Designing an antibody Fv against a probable Fe(2+)-trafficking protein

The target is a probable Fe(2+)-trafficking protein from Chloroflexota: MTRETKTITVVQCVKLGQELPALDRPPFPGPLGQRIYDEISKYAYSQWQDQARLLINHYGLNMADPRSQEFLFEQMEAFLFDEGSGAAVAGAPVAGGKGGPARK

The starting Fv, with VH and VL each numbered sequentially, is: VH: QVQLVQSGAEVKKPGASVKVSCKASGYTFTDYWMHWVRQAPGQGLEWMGYIYPEDGGTNYHQNFKDRVTMTRDTSISTAYMELSRLRSDDTAVYYCARGGIDGRASDGFDPWGQGTTVTVSS VL: DIVMSQSPSSLSASVGDRVTITCKSSQSLFQDFIWGNFLAWYQQKPGKSPKLLIYWASNRASGVPDRFSGSGSGTDFTLTISSLQPEDFATYYCQQFYDGYTFGQGTKLEIK

In silico complex, binder last:
């Protein structure tokens, strides 16, 4: 990473295990958004965005449905802060994964 | 069913403090953050700050940071907003409003308390 | 702070009319395809507290009639009432929750 004319803000990324460029801002307001800003690099958040695209497509999520939002919040927390991708095993008990939308 | 009930109207002199209460019912108080918003007569809505009742963490708008204190008592599901060093332009209706669950992205403020009128006059 | 500007400041309309209120933010409220736009709309009747109508720019809150719809993205947002009812005469506020929380100055909808 080459700094142009300004200081690049960095974060100790808990997902990727190294000091990396931070997000420009919290992804949403509130304590969870602030925690992501403080602990997750822009690169790890981008990996979450790639995963979220797959989940939306795989489950056919309706983004106007509050249950889809709750499901994606649970998956985001697991992806960013839990070790590995433990929620990837369909049907297995996972932290925060219960009650997700039915698989298509 | 989900309800926020605020304390009654207050009349204060400049330099005093006011403490407004907001009692929550019909939901798990510690799971949702609580916002405070005020509205001066004939004016729009002004966000003052929030408290997260689970841990008591707060975030205040810069305009109020040195005069406002938000607290809660989880044993009675009640949030409080105290505004000190009152002046006449603090005359307003003060609202509490429930925010998002577990610090997740807000779904907007729903519900709102009924409002508490605070009048600051000489 | 992100400045929220509403237009018009007031308007008069008749029952049955289609009403459009706009809201413009000083910077984009679009987070990403997951969370969309962090914009809400509220209705406030005189002497009453605000009531949530729309969140995330276009999602109707529970119990809100489907004549209310929200649209827009980025910096430009619209609240539409497709067929105005007598109970819809109120002041309407937009609100951003992208960075902090700020409200528009309000739009007063009056009976013609």
């Amino acid at each position: 990473m080459t700094r142009e004319t300004k200081t690049i803000t960095v974060v100790q990324c808990v997902k990727l295990g190294q000091e990396l460029p931070a997000l420009d801002r919290p992804p949403f307001p509130g304590p969870l958004g602030q925690r992501i800003y403080d602990e997750i690099s822009k690169y790890a958040y981008s990996q979450w965005q790639d995963q979220a695209r797959l989940l939306i497509n795989h489950y056919g999520l309706n983004m106007a449905d509050p249950r889809s939002q709750e499901f994606l919040f649970e998956q985001m927390e697991a992806f960013l802060f839990d070790e590995g991708s433990g929620a990837a095993v369909a049907g297995a008990p996972v932290a925060g994964g219960k009650g997700g939308p039915a698989r298509k | 069913q989900v309800q926020l009930v605020q304390s009654g109207a207050e009349v204060k002199k400049p330099g005093a403090s006011v403490k407004v209460s907001c009692k929550a019912s019909g939901y798990t108080f510690t799971d949702y953050w609580m916002h405070w918003v005020r509205q001066a007569p004939g004016q729009g809505l002004e966000w003052m700050g929030y408290i997260y009742p689970e841990d008591g963490g707060t975030n205040y708008h810069q305009n109020f940071k040195d005069r406002v204190t938000m607290t809660r008592d989880t044993s009675i599901s009640t949030a409080y907003m105290e505004l000190s060093r009152l002046r006449s332009d603090d005359t307003a209706v003060y609202y509490c409003a429930r925010g998002g669950i577990d610090g997740r992205a807000s779904d907007g403020f729903d519900p709102w308390g009924q409002g508490t009128t605070v009048t600051v006059s000489s | 702070d992100i400045v929220m500007s509403q237009s018009p400041s007031s308007l008069s309309a008749s029952v049955g009319d289609r009403v459009t209120i706009t809201c413009k933010s000083s910077q984009s409220l679009f987070q990403d395809f997951i969370w969309g736009n962090f914009l809400a709309w509220y209705q406030q009747k005189p002497g009453k507290s605000p009531k949530l109508l729309i969140y995330w720019a276009s999602n109707r809150a529970s119990g809100v009639p489907d004549r209310f719809s929200g649209s827009g993205s980025g910096t430009d947002f619209t609240l539409t009432i497709s067929s105005l009812q007598p109970e819809d005469f109120a002041t309407y506020y937009c609100q951003q929750f992208y960075d902090g929380y700020t409200f528009g100055q309000g739009t007063k909808l009056e009976i013609k």

Every structure and outcome described here is a computed prediction, and none has been confirmed by experiment.

Variant 1. Relative to the running best, initially the starting design, combining VH A105P, VL Q27D and VL Q31Y seems to disfavor predicted complex formation. Beforehand, VH Ala105 rests against target Phe28 and Phe73, VL Gln31 packs against target Pro27 and hydrogen-bonds to its backbone, and VL Gln27 has no steady partner. The variant cannot be placed reliably on the target, and no single swap can be blamed.

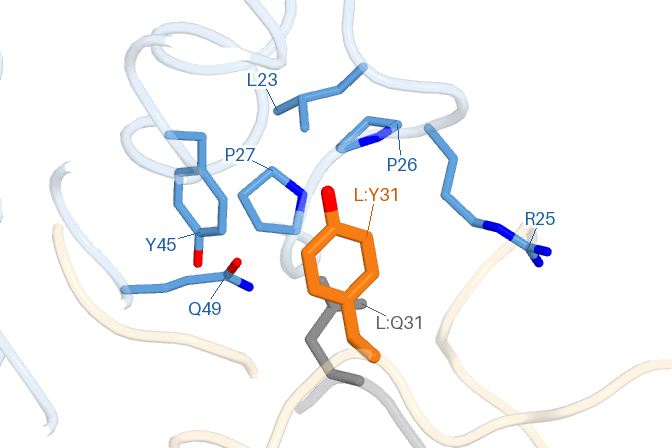
VL Q31Y near target Arg25, Pro27 and Tyr45, with the old side chain gray, the new one orange and target residues blue. Dashes in these pictures mark polar contacts in a single prediction; some don't hold up in repeat predictions, and the text doesn't count them.

Variant 2. The combination of VH R104K, VL W35E and VL N59Y is likely detrimental to predicted binding, relative to the running best. VH Arg104 forms a salt bridge with target Glu70, while VL Asn59 only grazes the surface. VL Trp35 lies among target Phe28, Leu72, Phe73 and Met76, a nonpolar patch that would probably suit a charged glutamate poorly, although the new contacts are uncertain.

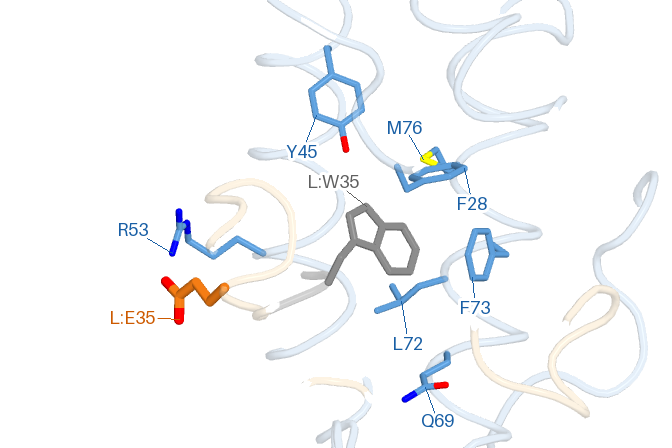
VL W35E, overlaid on the earlier pose, among target Phe28, Leu72, Phe73 and Met76.

Variant 3. Consider VL F33I, N59Y and D99Q. Relative to the running best, predicted affinity is lowered. VL Phe33 covers Gln49, Ala52, Arg53 and Ile56 on a target helix, and VL Asp99 pairs with target Arg25. No dependable arrangement emerges for the variant, but isoleucine's smaller surface or glutamine's lack of charge could account for the loss.

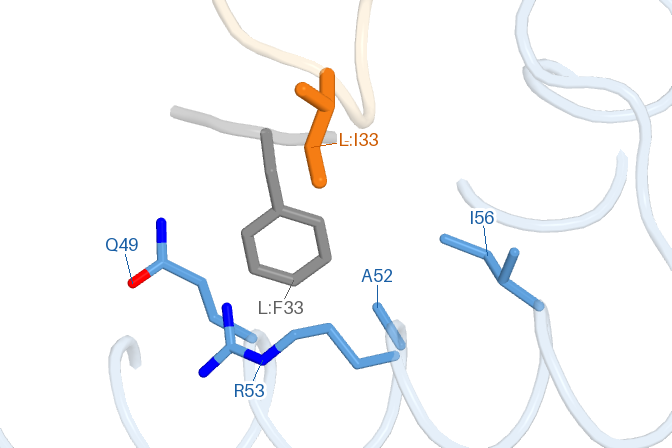
VL F33I beside target Gln49, Ala52, Arg53 and Ile56.

Variant 4. Relative to the running best, VH R104K with VL F33Y and Y101V is predicted to disfavor complex formation. Lysine keeps the charge facing target Glu70 but lacks arginine's flat guanidinium group, tyrosine adds a hydroxyl near the target helix, and valine removes a ring that touches target Pro29. With the new geometry unresolved, any of these may matter.

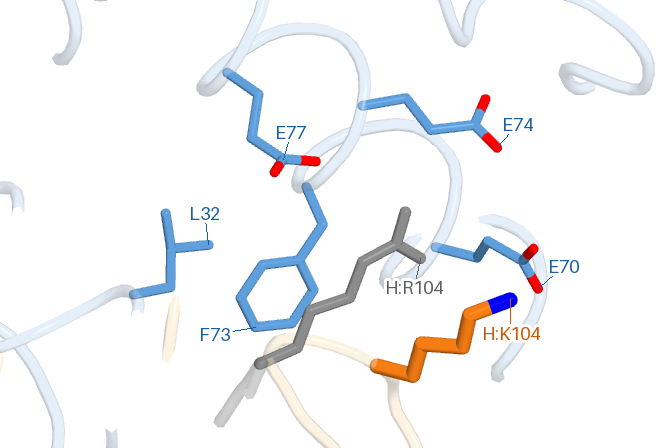
VH R104K, overlaid on the earlier pose, near target Glu70, Phe73 and Glu77.

Variant 5. VH A105P alone is expected to be detrimental to binding, relative to the running best. Alanine's methyl group meets target Phe28 and Phe73, whereas proline's contacts cannot be assigned. Proline is also nonpolar but restricts the backbone, which CDR-H3 may accommodate poorly in this sequence context.

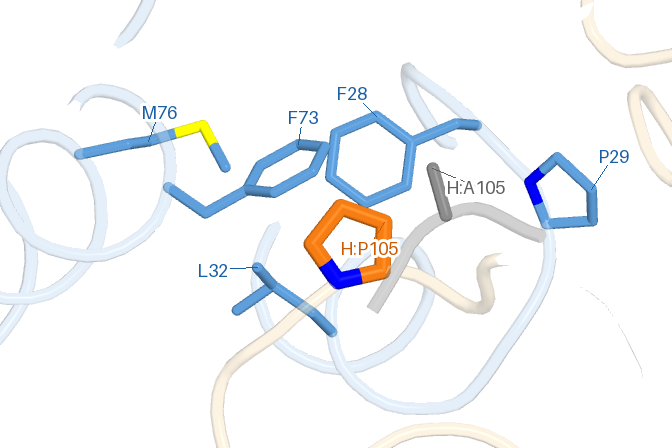
VH A105P beside target Phe28, Pro29 and Phe73.

Variant 6. Consider VL F33W. Relative to the running best, computed affinity is lowered. Phenylalanine fits along the target helix from Gln49 to Ile56, and the larger indole may not fit the same way, though the modelled complex is too uncertain to show this.

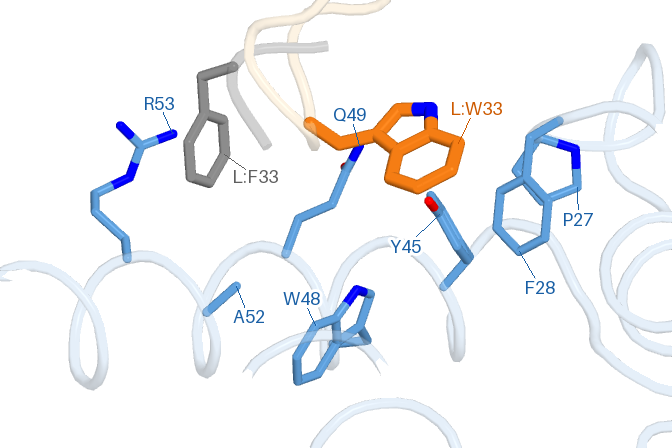
VL F33W, overlaid on the earlier pose, near target Trp48, Gln49, Ala52 and Arg53.

Variant 7. Relative to the running best, VH G103F with VL F38W seems to disfavor modelled complex formation. VH Gly103 shares a backbone hydrogen bond with target Leu32, and VL Phe38 leans on target Phe28 and Pro29. Both swaps add bulk at close approaches, so crowding is plausible, but the variant's position remains undetermined.

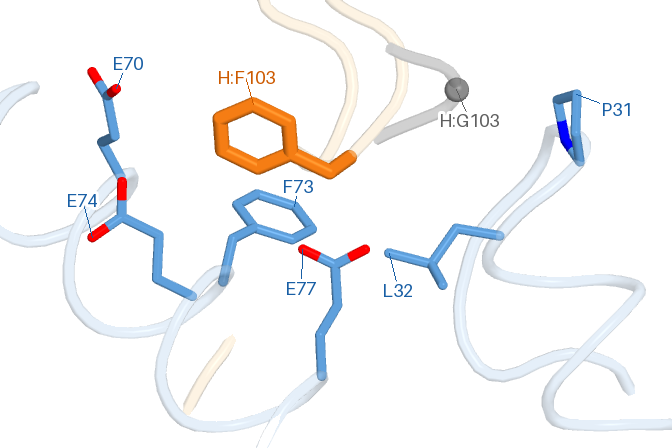
VH G103F, overlaid on the earlier pose, near target Pro31, Leu32 and Phe73.

Variant 8. VL W35M with VL W56Q is likely detrimental to predicted binding, relative to the running best. Besides its nonpolar packing, VL Trp35 hydrogen-bonds to target Tyr45, while VL Trp56 lies against target Gln69. Removing both indoles presumably sacrifices broad packing surface, and no reliable new contacts can be identified.

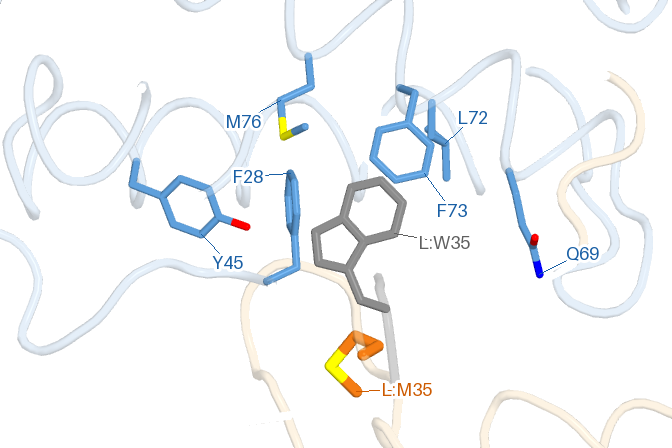
VL W35M, overlaid on the earlier pose, among target Phe28, Tyr45, Leu72 and Phe73.

Variant 9. Consider VL W35F. Relative to the running best, predicted affinity is lowered, and the binding mode becomes uncertain. Phenylalanine remains aromatic, but it is smaller and cannot hydrogen-bond to target Tyr45. This single swap suggests that the site favors tryptophan's size, its ring NH, or both.

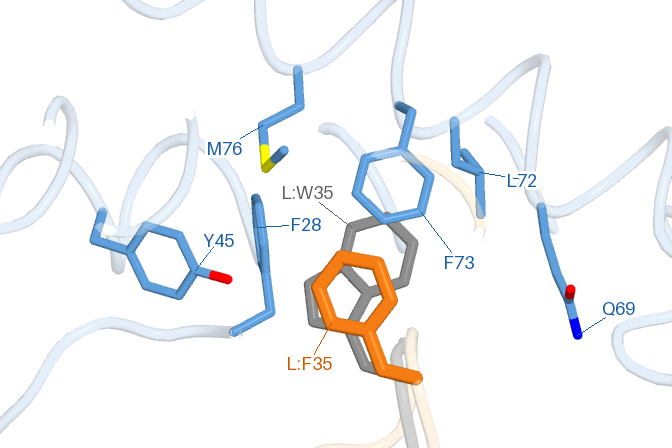
VL W35F among target Phe28, Tyr45, Phe73 and Met76.

Variant 10. Relative to the running best, VL F38L is predicted to disfavor complex formation. The original ring touches target Phe28 and Pro29, and aromatic faces generally pack well against both kinds of residue. Branched leucine may be a poor substitute despite being hydrophobic, although its placement is unresolved.

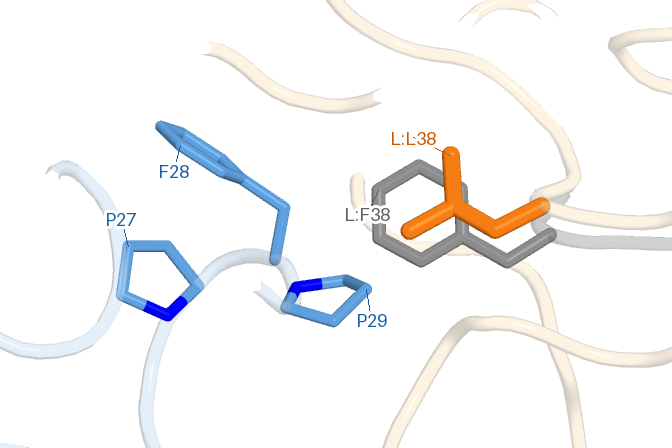
VL F38L beside target Pro27, Phe28 and Pro29.

Variant 11. VH S106G is likely beneficial for predicted binding, relative to the running best, and is carried forward. Neither serine nor glycine touches the target steadily. Elsewhere, VH Tyr50 gains contact with target Gly30, VH Trp33 leaves target Pro29 and Gly30, and VH Arg104 loses its salt bridge to target Glu70. These contacts do not explain the gain; glycine may let CDR-H3 adopt a more favorable shape.

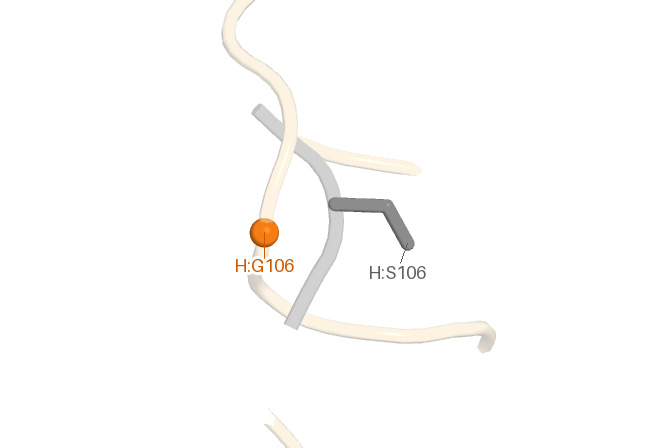
VH S106G, with no target residue close enough to be drawn.

Variant 12. Consider VH D107V with VL Q31Y and F33W. Relative to the running best, predicted affinity is greatly lowered. Before the swaps, VH Asp107 has no steady partner, VL Gln31 only brushes target Pro27, and VL Phe33 still covers the target helix. No trustworthy complex results. VL F33W is unfavorable alone in variant 6 and may contribute, but its share cannot be separated.

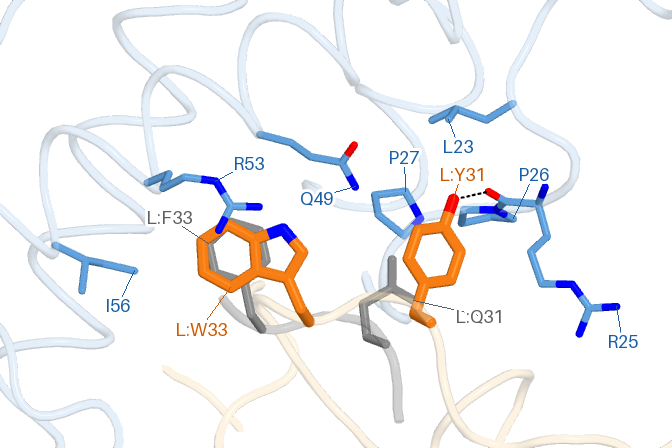
VL F33W and Q31Y near target Arg25, Pro27, Gln49, Arg53 and Ile56.

Variant 13. Relative to the running best, VH A105P with VL Y101W seems to favor predicted complex formation, and both swaps are kept. VH Ala105 touches only target Phe28 in this background, whereas proline also reaches target Phe73. VL Trp101 retains tyrosine's contact with target Pro29, and VH Trp33 and Tyr52 gain target Gly30 and Pro31, respectively. Since proline alone is unfavorable in variant 5, the neighboring VH Gly106 may now accommodate it, or the tryptophan may supply the gain.

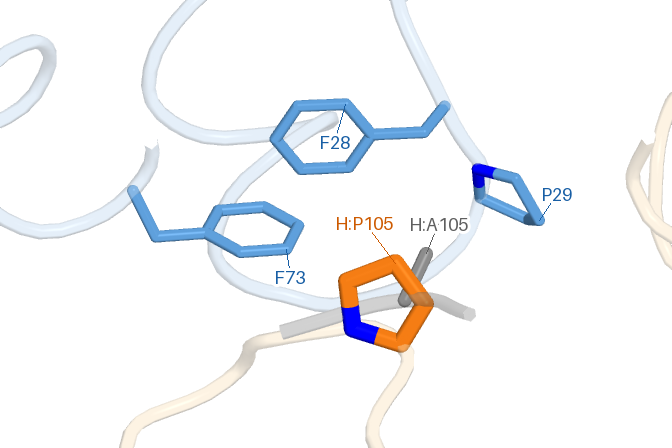
VH A105P beside target Phe28, Pro29 and Phe73.

Variant 14. VL Q31Y alone is expected to be strongly detrimental to binding, relative to the running best. Here VL Gln31 hydrogen-bonds to target Arg25 and to the backbone of target Pro27. Tyrosine packs against target Pro27 and Tyr45 but makes neither bond, and VH Tyr50 loses contact with target Pro31. In this background, the added packing apparently fails to repay the lost polar contacts.

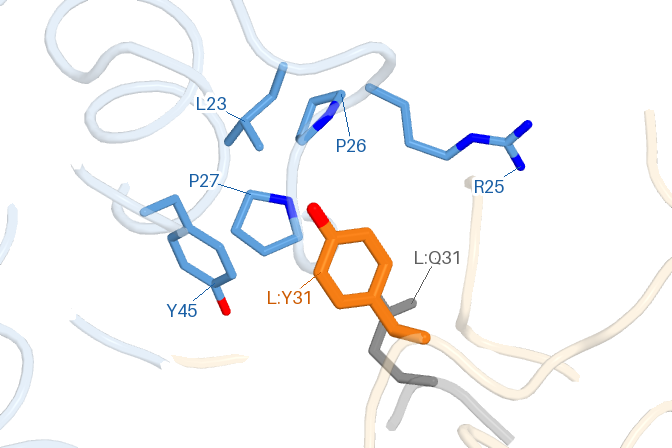
VL Q31Y near target Arg25, Pro27 and Tyr45.

Variant 15. Consider VH D107V with VL Q27D and Q31Y. Relative to the running best, predicted affinity is raised, and all three swaps are kept. Two previously unengaged positions find partners: VH Val107 packs against target Pro66, and VL Asp27 forms a salt bridge with target Arg25. VL Tyr31 again gives up glutamine's hydrogen bonds, and lies against target Arg25, Pro27 and Tyr45. Elsewhere, VH Ile101 reaches target Glu70, VH Pro105 reaches target Pro29, and VL Asp32 hydrogen-bonds to target Tyr45, while VH Trp33, Tyr50 and Tyr52 leave target Pro31. The new aspartate may compensate for glutamine's lost bond to target Arg25. However, the unfavorable variant 1 contains the same VL pair, so the surrounding sequence probably matters too.

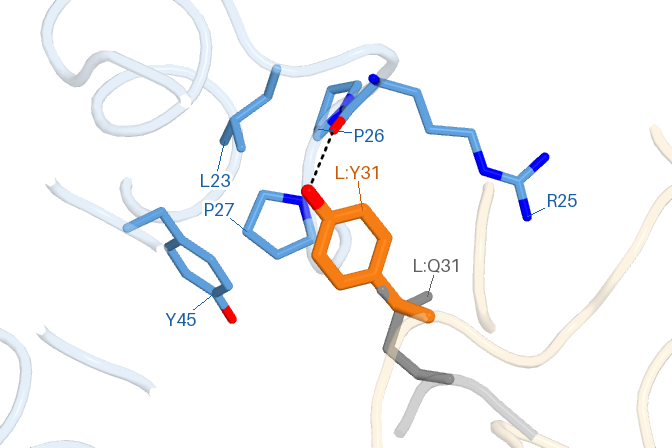
VL Q31Y near target Leu23, Arg25, Pro27 and Tyr45.

Variant 16. Relative to the running best, VH R104I with VL W35Y is predicted to strongly disfavor complex formation. VH Arg104 now pairs with target Glu77 while resting on target Phe73, and isoleucine cannot keep that salt bridge. Tyrosine probably covers less of the patch around target Phe28, Leu72 and Met76 than VL Trp35 does. The variant has no dependable placement, and either swap could be responsible.

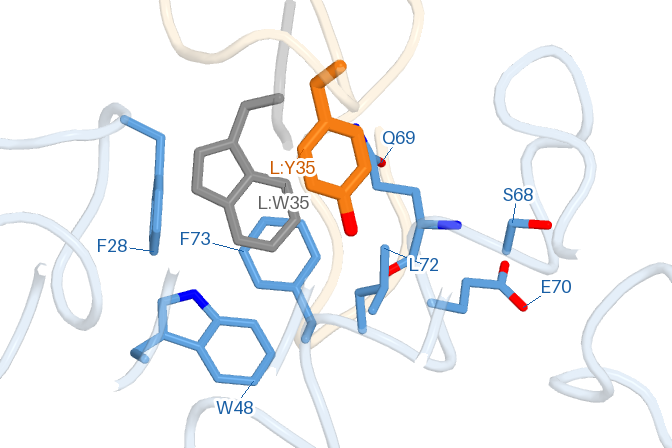
VL W35Y, overlaid on the earlier pose, near target Phe28, Gln69, Leu72 and Phe73.

The best design overall is variant 15, which carries VH A105P, S106G and D107V with VL Q27D, Q31Y and Y101W. It is predicted to bind far better than the starting design, through a confidently modelled interface.

Its sequence is: VH: QVQLVQSGAEVKKPGASVKVSCKASGYTFTDYWMHWVRQAPGQGLEWMGYIYPEDGGTNYHQNFKDRVTMTRDTSISTAYMELSRLRSDDTAVYYCARGGIDGRPGVGFDPWGQGTTVTVSS VL: DIVMSQSPSSLSASVGDRVTITCKSSDSLFYDFIWGNFLAWYQQKPGKSPKLLIYWASNRASGVPDRFSGSGSGTDFTLTISSLQPEDFATYYCQQFYDGWTFGQGTKLEIK

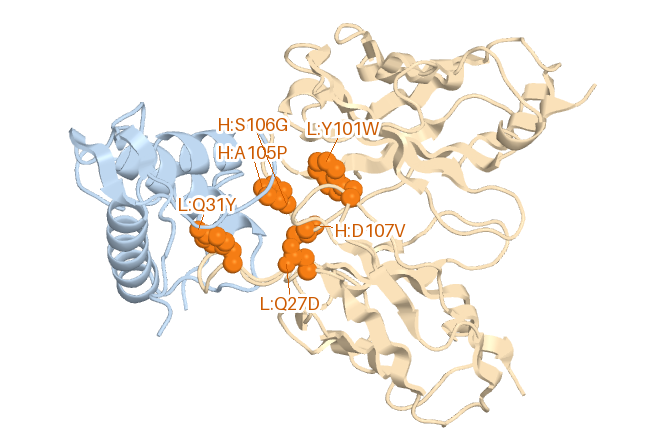
The whole final complex, with the target pale blue, the binder pale orange and side chains that differ from the start as orange spheres.

The predictions favor a binder that covers the target's nonpolar patch around Phe28 and Phe73, using tryptophan at VL 35, phenylalanine at VL 38 and a compact nonpolar residue at VH 105. Hydrophobic VL Phe33 and Ile34 cover the target helix from Trp48 to Ile56, while VH Val107, VL Tyr55 and VL Trp56 meet target Pro66. Complementary charges surround this packing: VL Asp27 faces target Arg25, VH Arg104 faces target Glu77, and VH Asp31 faces target Lys98. Glycine is favored at VH 106 despite having no steady contact.

The predictions argue against shrinking VL Trp35, enlarging VL Phe33 to tryptophan or replacing VL Phe38 with leucine. Replacing VH Arg104 also fares poorly, though it is tested only alongside other swaps. VH Pro105 and VL Tyr31 are each unfavorable as single swaps, so they are best used with the changes that accompany them in the final design.